# Minibinder variants against a Bacteroidia prolyl isomerase

The target is a peptidyl-prolyl cis-trans isomerase from Bacteroidia, a type of enzyme that speeds rotation about the peptide bond preceding proline. The site spans strands, loops and helices, with a mix of aromatic, aliphatic and polar side chains.

Target sequence: MRKISFLIALMLTSAMAFSQSTKVLIETTKGNITVVLYDDTPLHRDNFVKLAESGFYEGLLFHRVIKNFMIQGGDPMSKDAAPNARLGNGDPGYTIPAEIVYPKHFHKKGALAAARTGDNVNPERRSSGSQFYIVQGQPYTDMKLDQYEKALGRTFTTKERDAYATIGGTPHLDNQYTVFGEVVEGLGVVDKIAAVETGVADRPVEDVKIIKMTVLKEEANEKKPEATAQNDKSDKKPEKTKKAKKTKDSKKK

Starting minibinder, 67 residues: MSVKEQVKALLIRAYGLAAATMAFMPLVNEFERLLEEFSEIKDKGDAPLEELKAKIEAFIKKVEASQ

Computed backbone of the complex, before any changes:
Amino acid sequence: MRKISFLIALMLTSAMAFSQSTKVLIETTKGNITVVLYDDTPLHRDNFVKLAESGFYEGLLFHRVIKNFMIQGGDPMSKDAAPNARLGNGDPGYTIPAEIVYPKHFHKKGALAAARTGDNVNPERRSSGSQFYIVQGQPYTDMKLDQYEKALGRTFTTKERDAYATIGGTPHLDNQYTVFGEVVEGLGVVDKIAAVETGVADRPVEDVKIIKMTVLKEEANEKKPEATAQNDKSDKKPEKTKKAKKTKDSKKK
Amino acid sequence: MSVKEQVKALLIRAYGLAAATMAFMPLVNEFERLLEEFSEIKDKGDAPLEELKAKIEAFIKKVEASQ
């Protein structure tokens, strides 16, 4: 009965949020970060949402932060960890297949990516089920980007060059890790976390905690006439709507 | 494979290892210096390329030992 009402409310909420990407508010002891999750990395998106909604991340640390590189969290062993505890090896008991969508998704500043074990023991580049990082990075000169291109045979897109030359990033990670989202608010908090004093294994001397993650399923903005979404199933002629959606996907900007 | 091609293959492997460590900006910075050196010497004959090859091999061993 309340379960039925809850399910109906969830379905209505999902319908009302149809127009935009999934966002997650990450509240930390250093401030708030809001990320958007990419729809073309659905395994990583859905897993991150699942873990966030279940409270999995609550009380976990950003246990490894490196200035000019990234902030890393999501180790379940970091919850209530002793000050000298060795961290970085925990997982939720599973890994996720890689969803590397390069060059569309790349390691610009603010990129949200999945941590993983190295190629020697993980040739399929499967992602940790829970550990993630947010790129801080640093700006790159055109000369450094040219050195990457000539030595490694890679070609940066215009979007990559623009981002790496301005806001910066970590181009050495590109095409090797799943990037499944990006920061849309709170890049200054990322900088603040990355700059804290660290000790052994890059662990913050004063722990930086994830207080809570909140999945933002409602469109805060919305030109949503509620009346339009009120279960008018005849308006959802699936075949036409689905074909139109596939066509719109190819026209995505 | 020519020495130049061997060096490029080692740089690609070193790139993957540097990314896989995730761990250590001094290793990433060292890798980027190896890229710069290659850019400077790639057309200066096999002797400098053999020296660079040895540096990249040593870098790879260092990174693998730190795993």

All the structures and outcomes here are computed predictions, and none has been tested at the bench. Each mutant is built on the best design so far, the baseline, and compared with it. The first baseline is the starting design, which cannot be placed on the target with confidence.

## The binder's first two helices and the loop between them

The first mutant combines M22W and V28N, which seems to hurt predicted binding. Binder loop residue Met22 becomes a bulky aromatic, while Val28 in helix 2 becomes polar. Neither version has a reliable pose, so contacts cannot explain the drop, and neither replacement can be blamed alone.

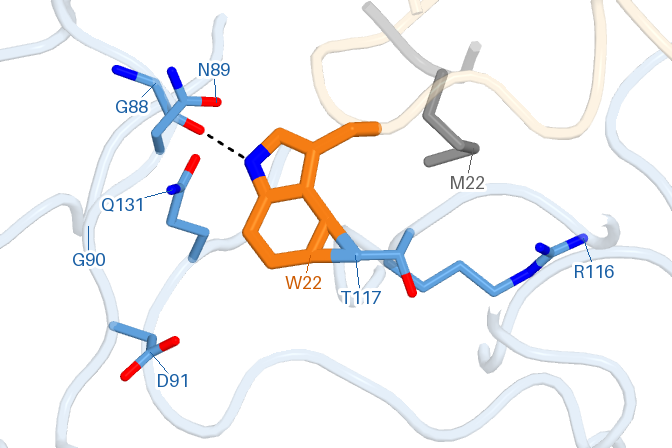
M22W near target Arg116, Thr117 and Gln131, with the old binder laid onto the new pose, the old side chain gray, the new one orange and target residues blue. Dashes in these pictures mark polar contacts in a single prediction; only those that persist from model to model count as bonds in the text.

With L11R in place, modelled binding is weaker than for the baseline. A long, charged side chain replaces a hydrophobic one in binder helix 1. That could disturb packing, but the placement remains too uncertain to tell.

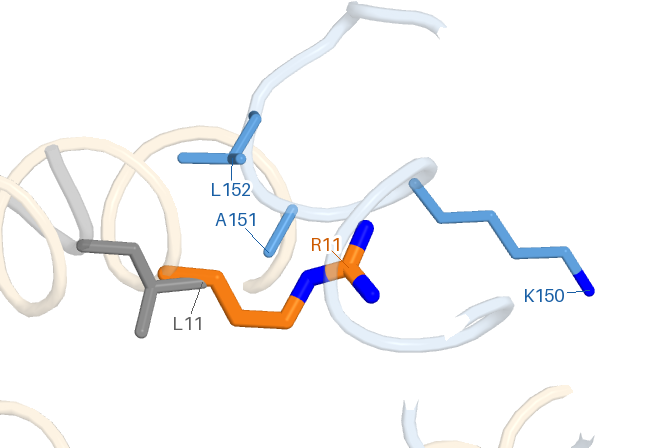
L11R shown with target Lys150, Ala151 and Leu152.

Next is E32I, which hurts computed binding. Isoleucine removes a charge and the ability to form side-chain hydrogen bonds from this spot in binder helix 2. Without a dependable pose, any lost polar partner is a guess.

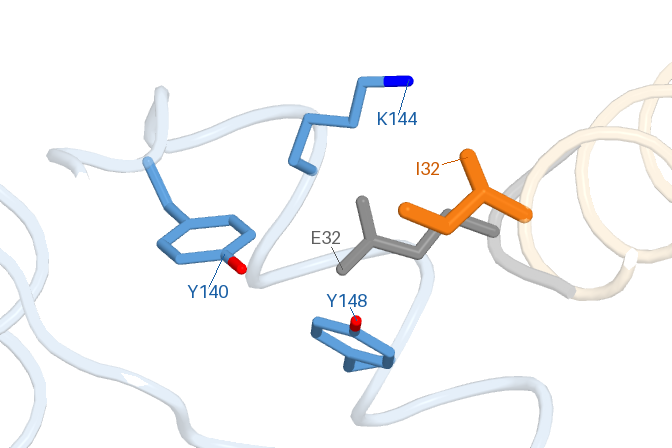
E32I shown with target Tyr140, Lys144 and Tyr148.

With A19H and E36T together, the prediction is that the binder plausibly binds worse. Its helix 1 gains bulk, and helix 2 receives a beta-branched residue, generally less suited to helices. Either could matter, and there are no trustworthy contacts to separate them.

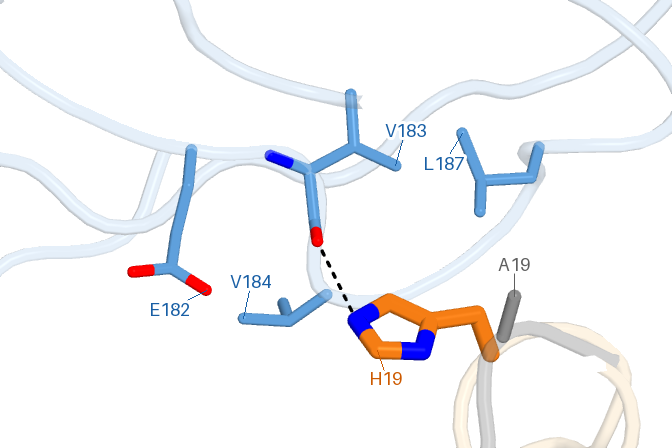
A19H with target Glu182, Val183, Val184 and Leu187, the old binder laid onto the new pose.

Adding E32A should make binding weaker, according to the prediction. The pose is again unsettled. Still, both a small and a larger nonpolar replacement now rank below binder Glu32, suggesting that its carboxylate is useful.

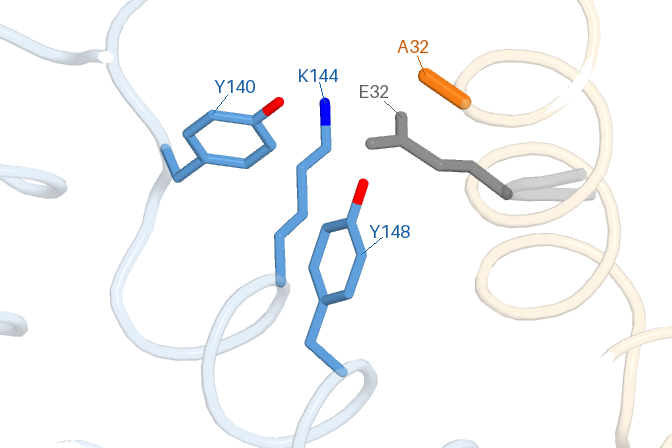
E32A shown with target Tyr140, Lys144 and Tyr148.

M22Y in the binder weakens predicted binding. This time the loop position changes alone. Perhaps flexible methionine fits where a rigid ring does not, which would agree with the tryptophan mutant, though no reliable placement backs that up.

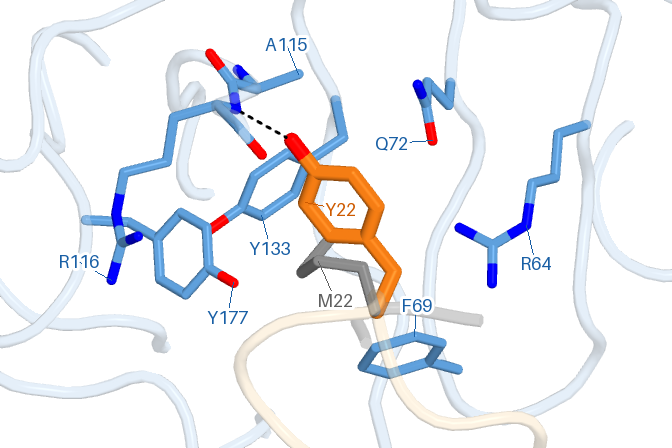
M22Y shown with target Arg64, Phe69, Tyr133 and Tyr177.

The V28L change seems to do essentially nothing to computed binding. This mutant does have an interpretable pose, with binder Leu28 resting against target His172. That contact brings no clear advantage, so valine stays.

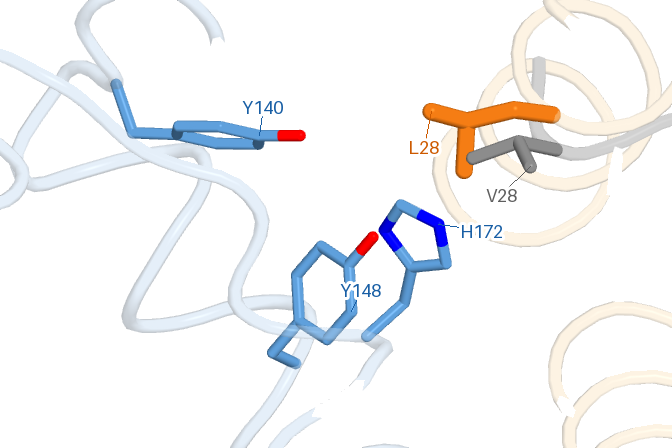
V28L shown with target Tyr140, Tyr148 and His172.

With K8F and E36Q in place, binding is expected to be weaker than for the baseline. The pair removes a positive charge from binder helix 1 and a negative one from helix 2. Neither design docks convincingly, leaving the cause open.

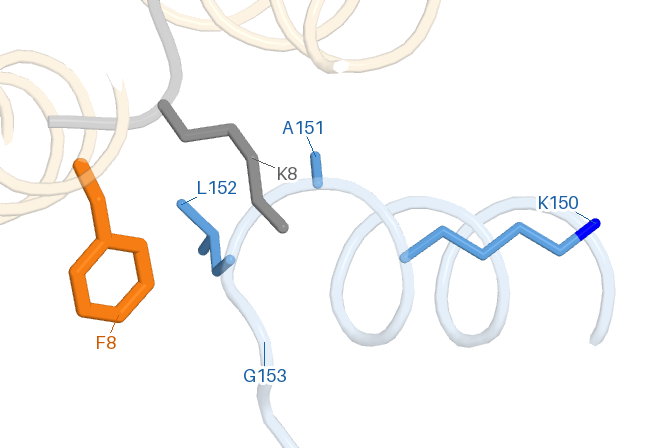
K8F shown with target Lys150, Ala151, Leu152 and Gly153.

Another mutant pairs K8L with E32W, which hurts modelled binding. Both replacements swap a charged helix residue for a hydrophobic one. The result fits the earlier losses at binder position 32, although K8L could contribute and the pose is uncertain. The starting design remains the baseline.

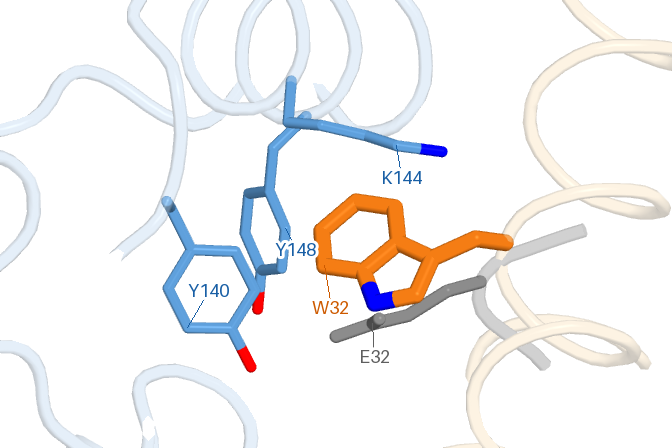
E32W shown with target Tyr140, Lys144 and Tyr148.

## Around target Lys150, Leu152 and His172

With Y15N and K42E, the binder plausibly binds far better, going by the prediction. Where the baseline has no dependable contacts, Asn15 in binder helix 1 now lies against target Leu152 and hydrogen-bonds to the backbone of target His172. Glu42, in a binder loop, forms a salt bridge with target Lys150.

A compact amide may reach that backbone where tyrosine is too large, and the charge reversal may turn repulsion between lysines into attraction. Their separate contributions are unknown, and both replacements enter the new baseline.

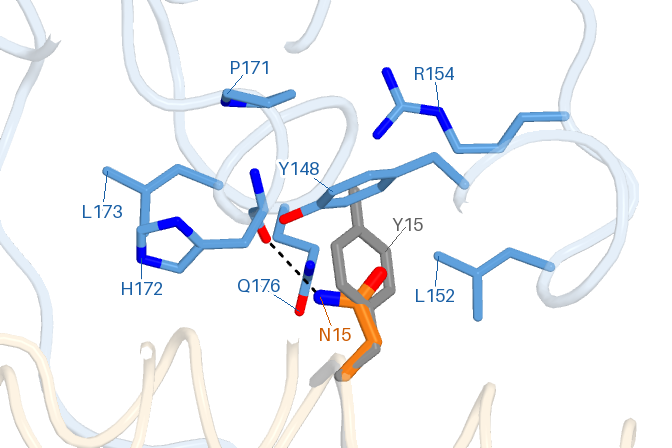
Y15N shown with target Tyr148, Leu152, His172 and Gln176.

Adding I12R and N15F should weaken binding, as modelled. Binder Arg12 keeps isoleucine's contact with target Leu152 and adds a hydrogen bond to its backbone. Binder Phe15 sits against target Tyr148, Leu152 and His172, but cannot make asparagine's hydrogen bond.

In helix 2, binder Leu35 also loses target Leu152, and binder Glu36 loses target Gln147. Extra bulk on helix 1 may shift the neighbouring helix. Neither replacement is kept.

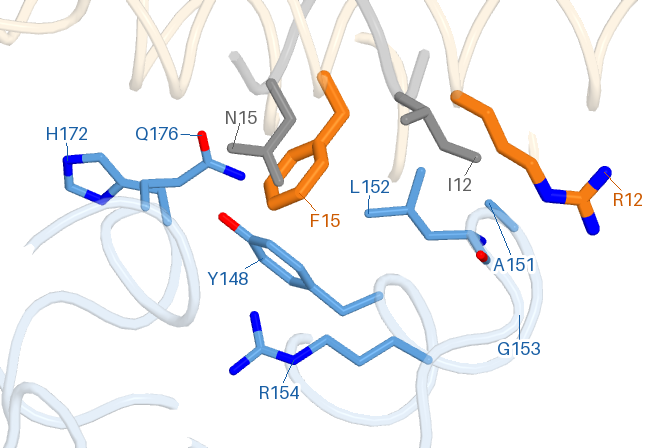
N15F and I12R shown with target Tyr148, Leu152 and His172.

## Beside the target's Gly118–Asp119 loop

A20S in the binder greatly strengthens predicted binding and joins the baseline. In binder helix 1, Ala20 only grazes target Tyr177, while Ser20 brushes target Gly118 and Asp119 as well. A small hydroxyl may suit this polar edge, but such light contacts do not explain so large a gain.

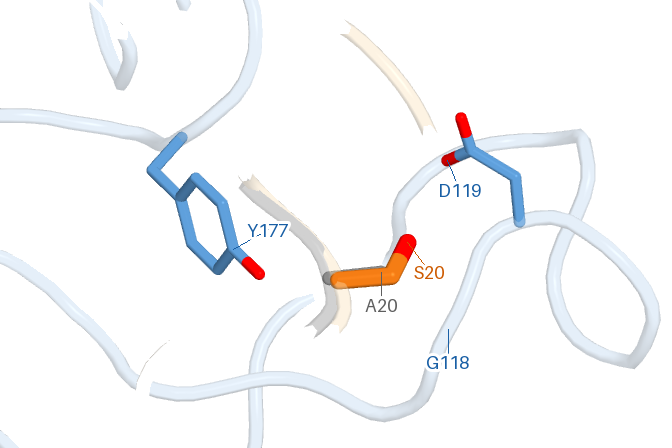
A20S shown with target Gly118, Asp119 and Tyr177.

## Along target Tyr140, Gln147 and Tyr148

The K8E and E36D pair seems to hurt computed binding badly. Binder position 8 only skims target Lys150 and Ala151, before and after. Binder Glu36 rests against target Gln147, whereas Asp36 hydrogen-bonds to it and forms a salt bridge with target Lys144. Binder Ser39 and Glu42 also gain packing against target Gln147 and Lys150, respectively.

However, binder Leu35 loses its contact with target Leu152. The new polar bonds may come at the expense of hydrophobic packing, and aspartate is a poorer helix former than glutamate. K8E could also be responsible, and both are dropped.

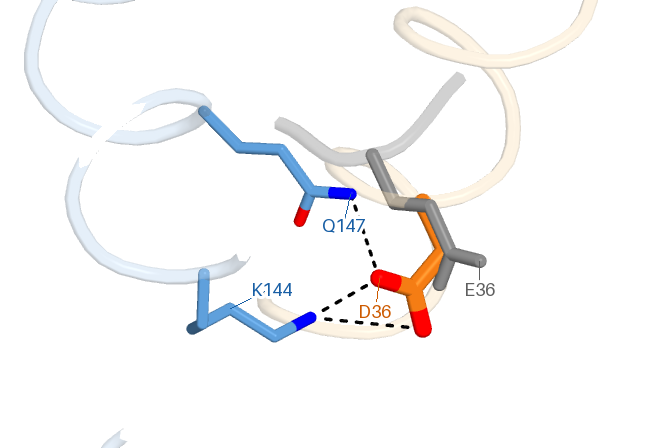
E36D shown with target Lys144 and Gln147.

With E32F in place, predicted binding is far weaker than for the baseline. Binder Glu32 both lies against and hydrogen-bonds to target Tyr140 and Tyr148, while phenylalanine keeps only the packing. Binder Asn15 switches its hydrogen bond from the target's His172 backbone to Tyr148, and binder Phe31 loses contact with that tyrosine.

Binder Ser20 gains packing with target Asp119 and a hydrogen bond from its own backbone to target Tyr177, apparently without making up the loss. A carboxylate accepting bonds from tyrosine hydroxyls would explain why isoleucine, alanine and the tryptophan-containing mutant also fare worse. Glu32 stays.

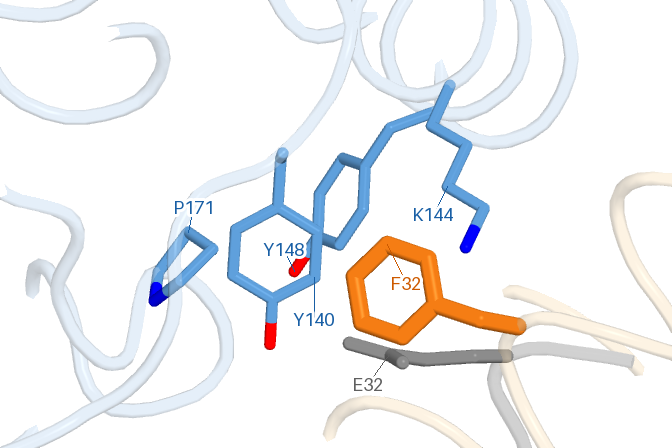
E32F shown with target Tyr140, Lys144, Tyr148 and Pro171.

## Binder helix 1 facing target His172 and Asp119

Next is A18I, which helps modelled binding and is carried forward. Binder Ala18 hardly reaches target His172, whereas isoleucine packs against it, probably filling spare room. Binder Ser20 also settles against target Asp119, and binder Glu42 against target Lys150. Each of those secondary contacts appears in a much poorer mutant too, so the direct packing is the likelier explanation.

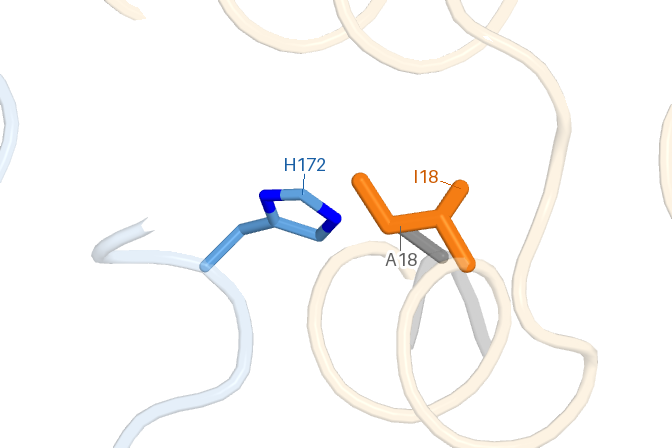
A18I shown with target His172.

With G16R, the binder plausibly binds about the same in the prediction. Binder Gly16 makes only glancing contact with target Asp119 and Gln176, while Arg16 brings its positive charge near target Arg125. Repulsion might offset the usual benefit of replacing glycine in a helix. The baseline keeps glycine.

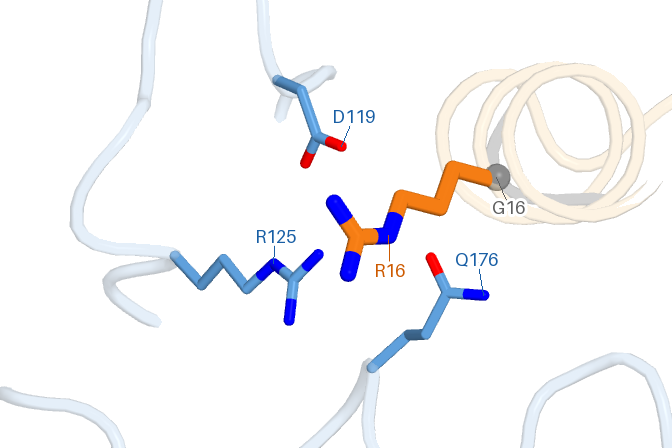
G16R shown with target Asp119, Arg125 and Gln176.

## The whole interface

The best design carries Y15N, A18I, A20S and K42E. It ranks far above the start, and its interface is predicted with confidence.

Final sequence: MSVKEQVKALLIRANGLIASTMAFMPLVNEFERLLEEFSEIEDKGDAPLEELKAKIEAFIKKVEASQ

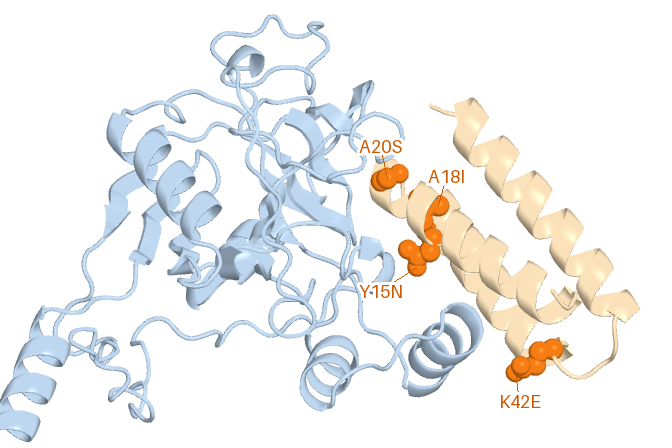
The whole final complex, with the target pale blue, the binder pale orange and side chains that differ from the start as orange spheres.

On binder helix 1, the predictions favor Asn15 bonded to the target's His172 backbone, hydrophobic Ile18 against that histidine, and small, polar Ser20 beside target Asp119. Binder Ile12 covers target Leu152, while Ala19 meets target Leu173 and bonds through its backbone to target Tyr177. In the following loop, flexible Met22 nestles among target Phe69, Met70, Tyr133, Leu173 and Tyr177, with its backbone bonded to target Arg64.

On helix 2, they favor glutamate at position 32 for target Tyr140 and Tyr148. Nonpolar side chains surround it: binder Met25 meets target Phe69, Val28 meets target His172, Phe31 and Leu35 cover target Tyr148 and Leu152, and Phe38 lies along target Lys150 and Ala151. Most of these are supported by the pose alone. Binder Glu36 rests on target Gln147, and an acidic residue at loop position 42 complements target Lys150.

The predictions argue against nonpolar replacements at binder position 32, arginine at 11 and tyrosine at 22. Less certainly, since the evidence comes from paired replacements, they disfavor tryptophan at 22, aromatics at 15 and changes that pull binder Leu35 off target Leu152, even when new polar bonds appear in exchange.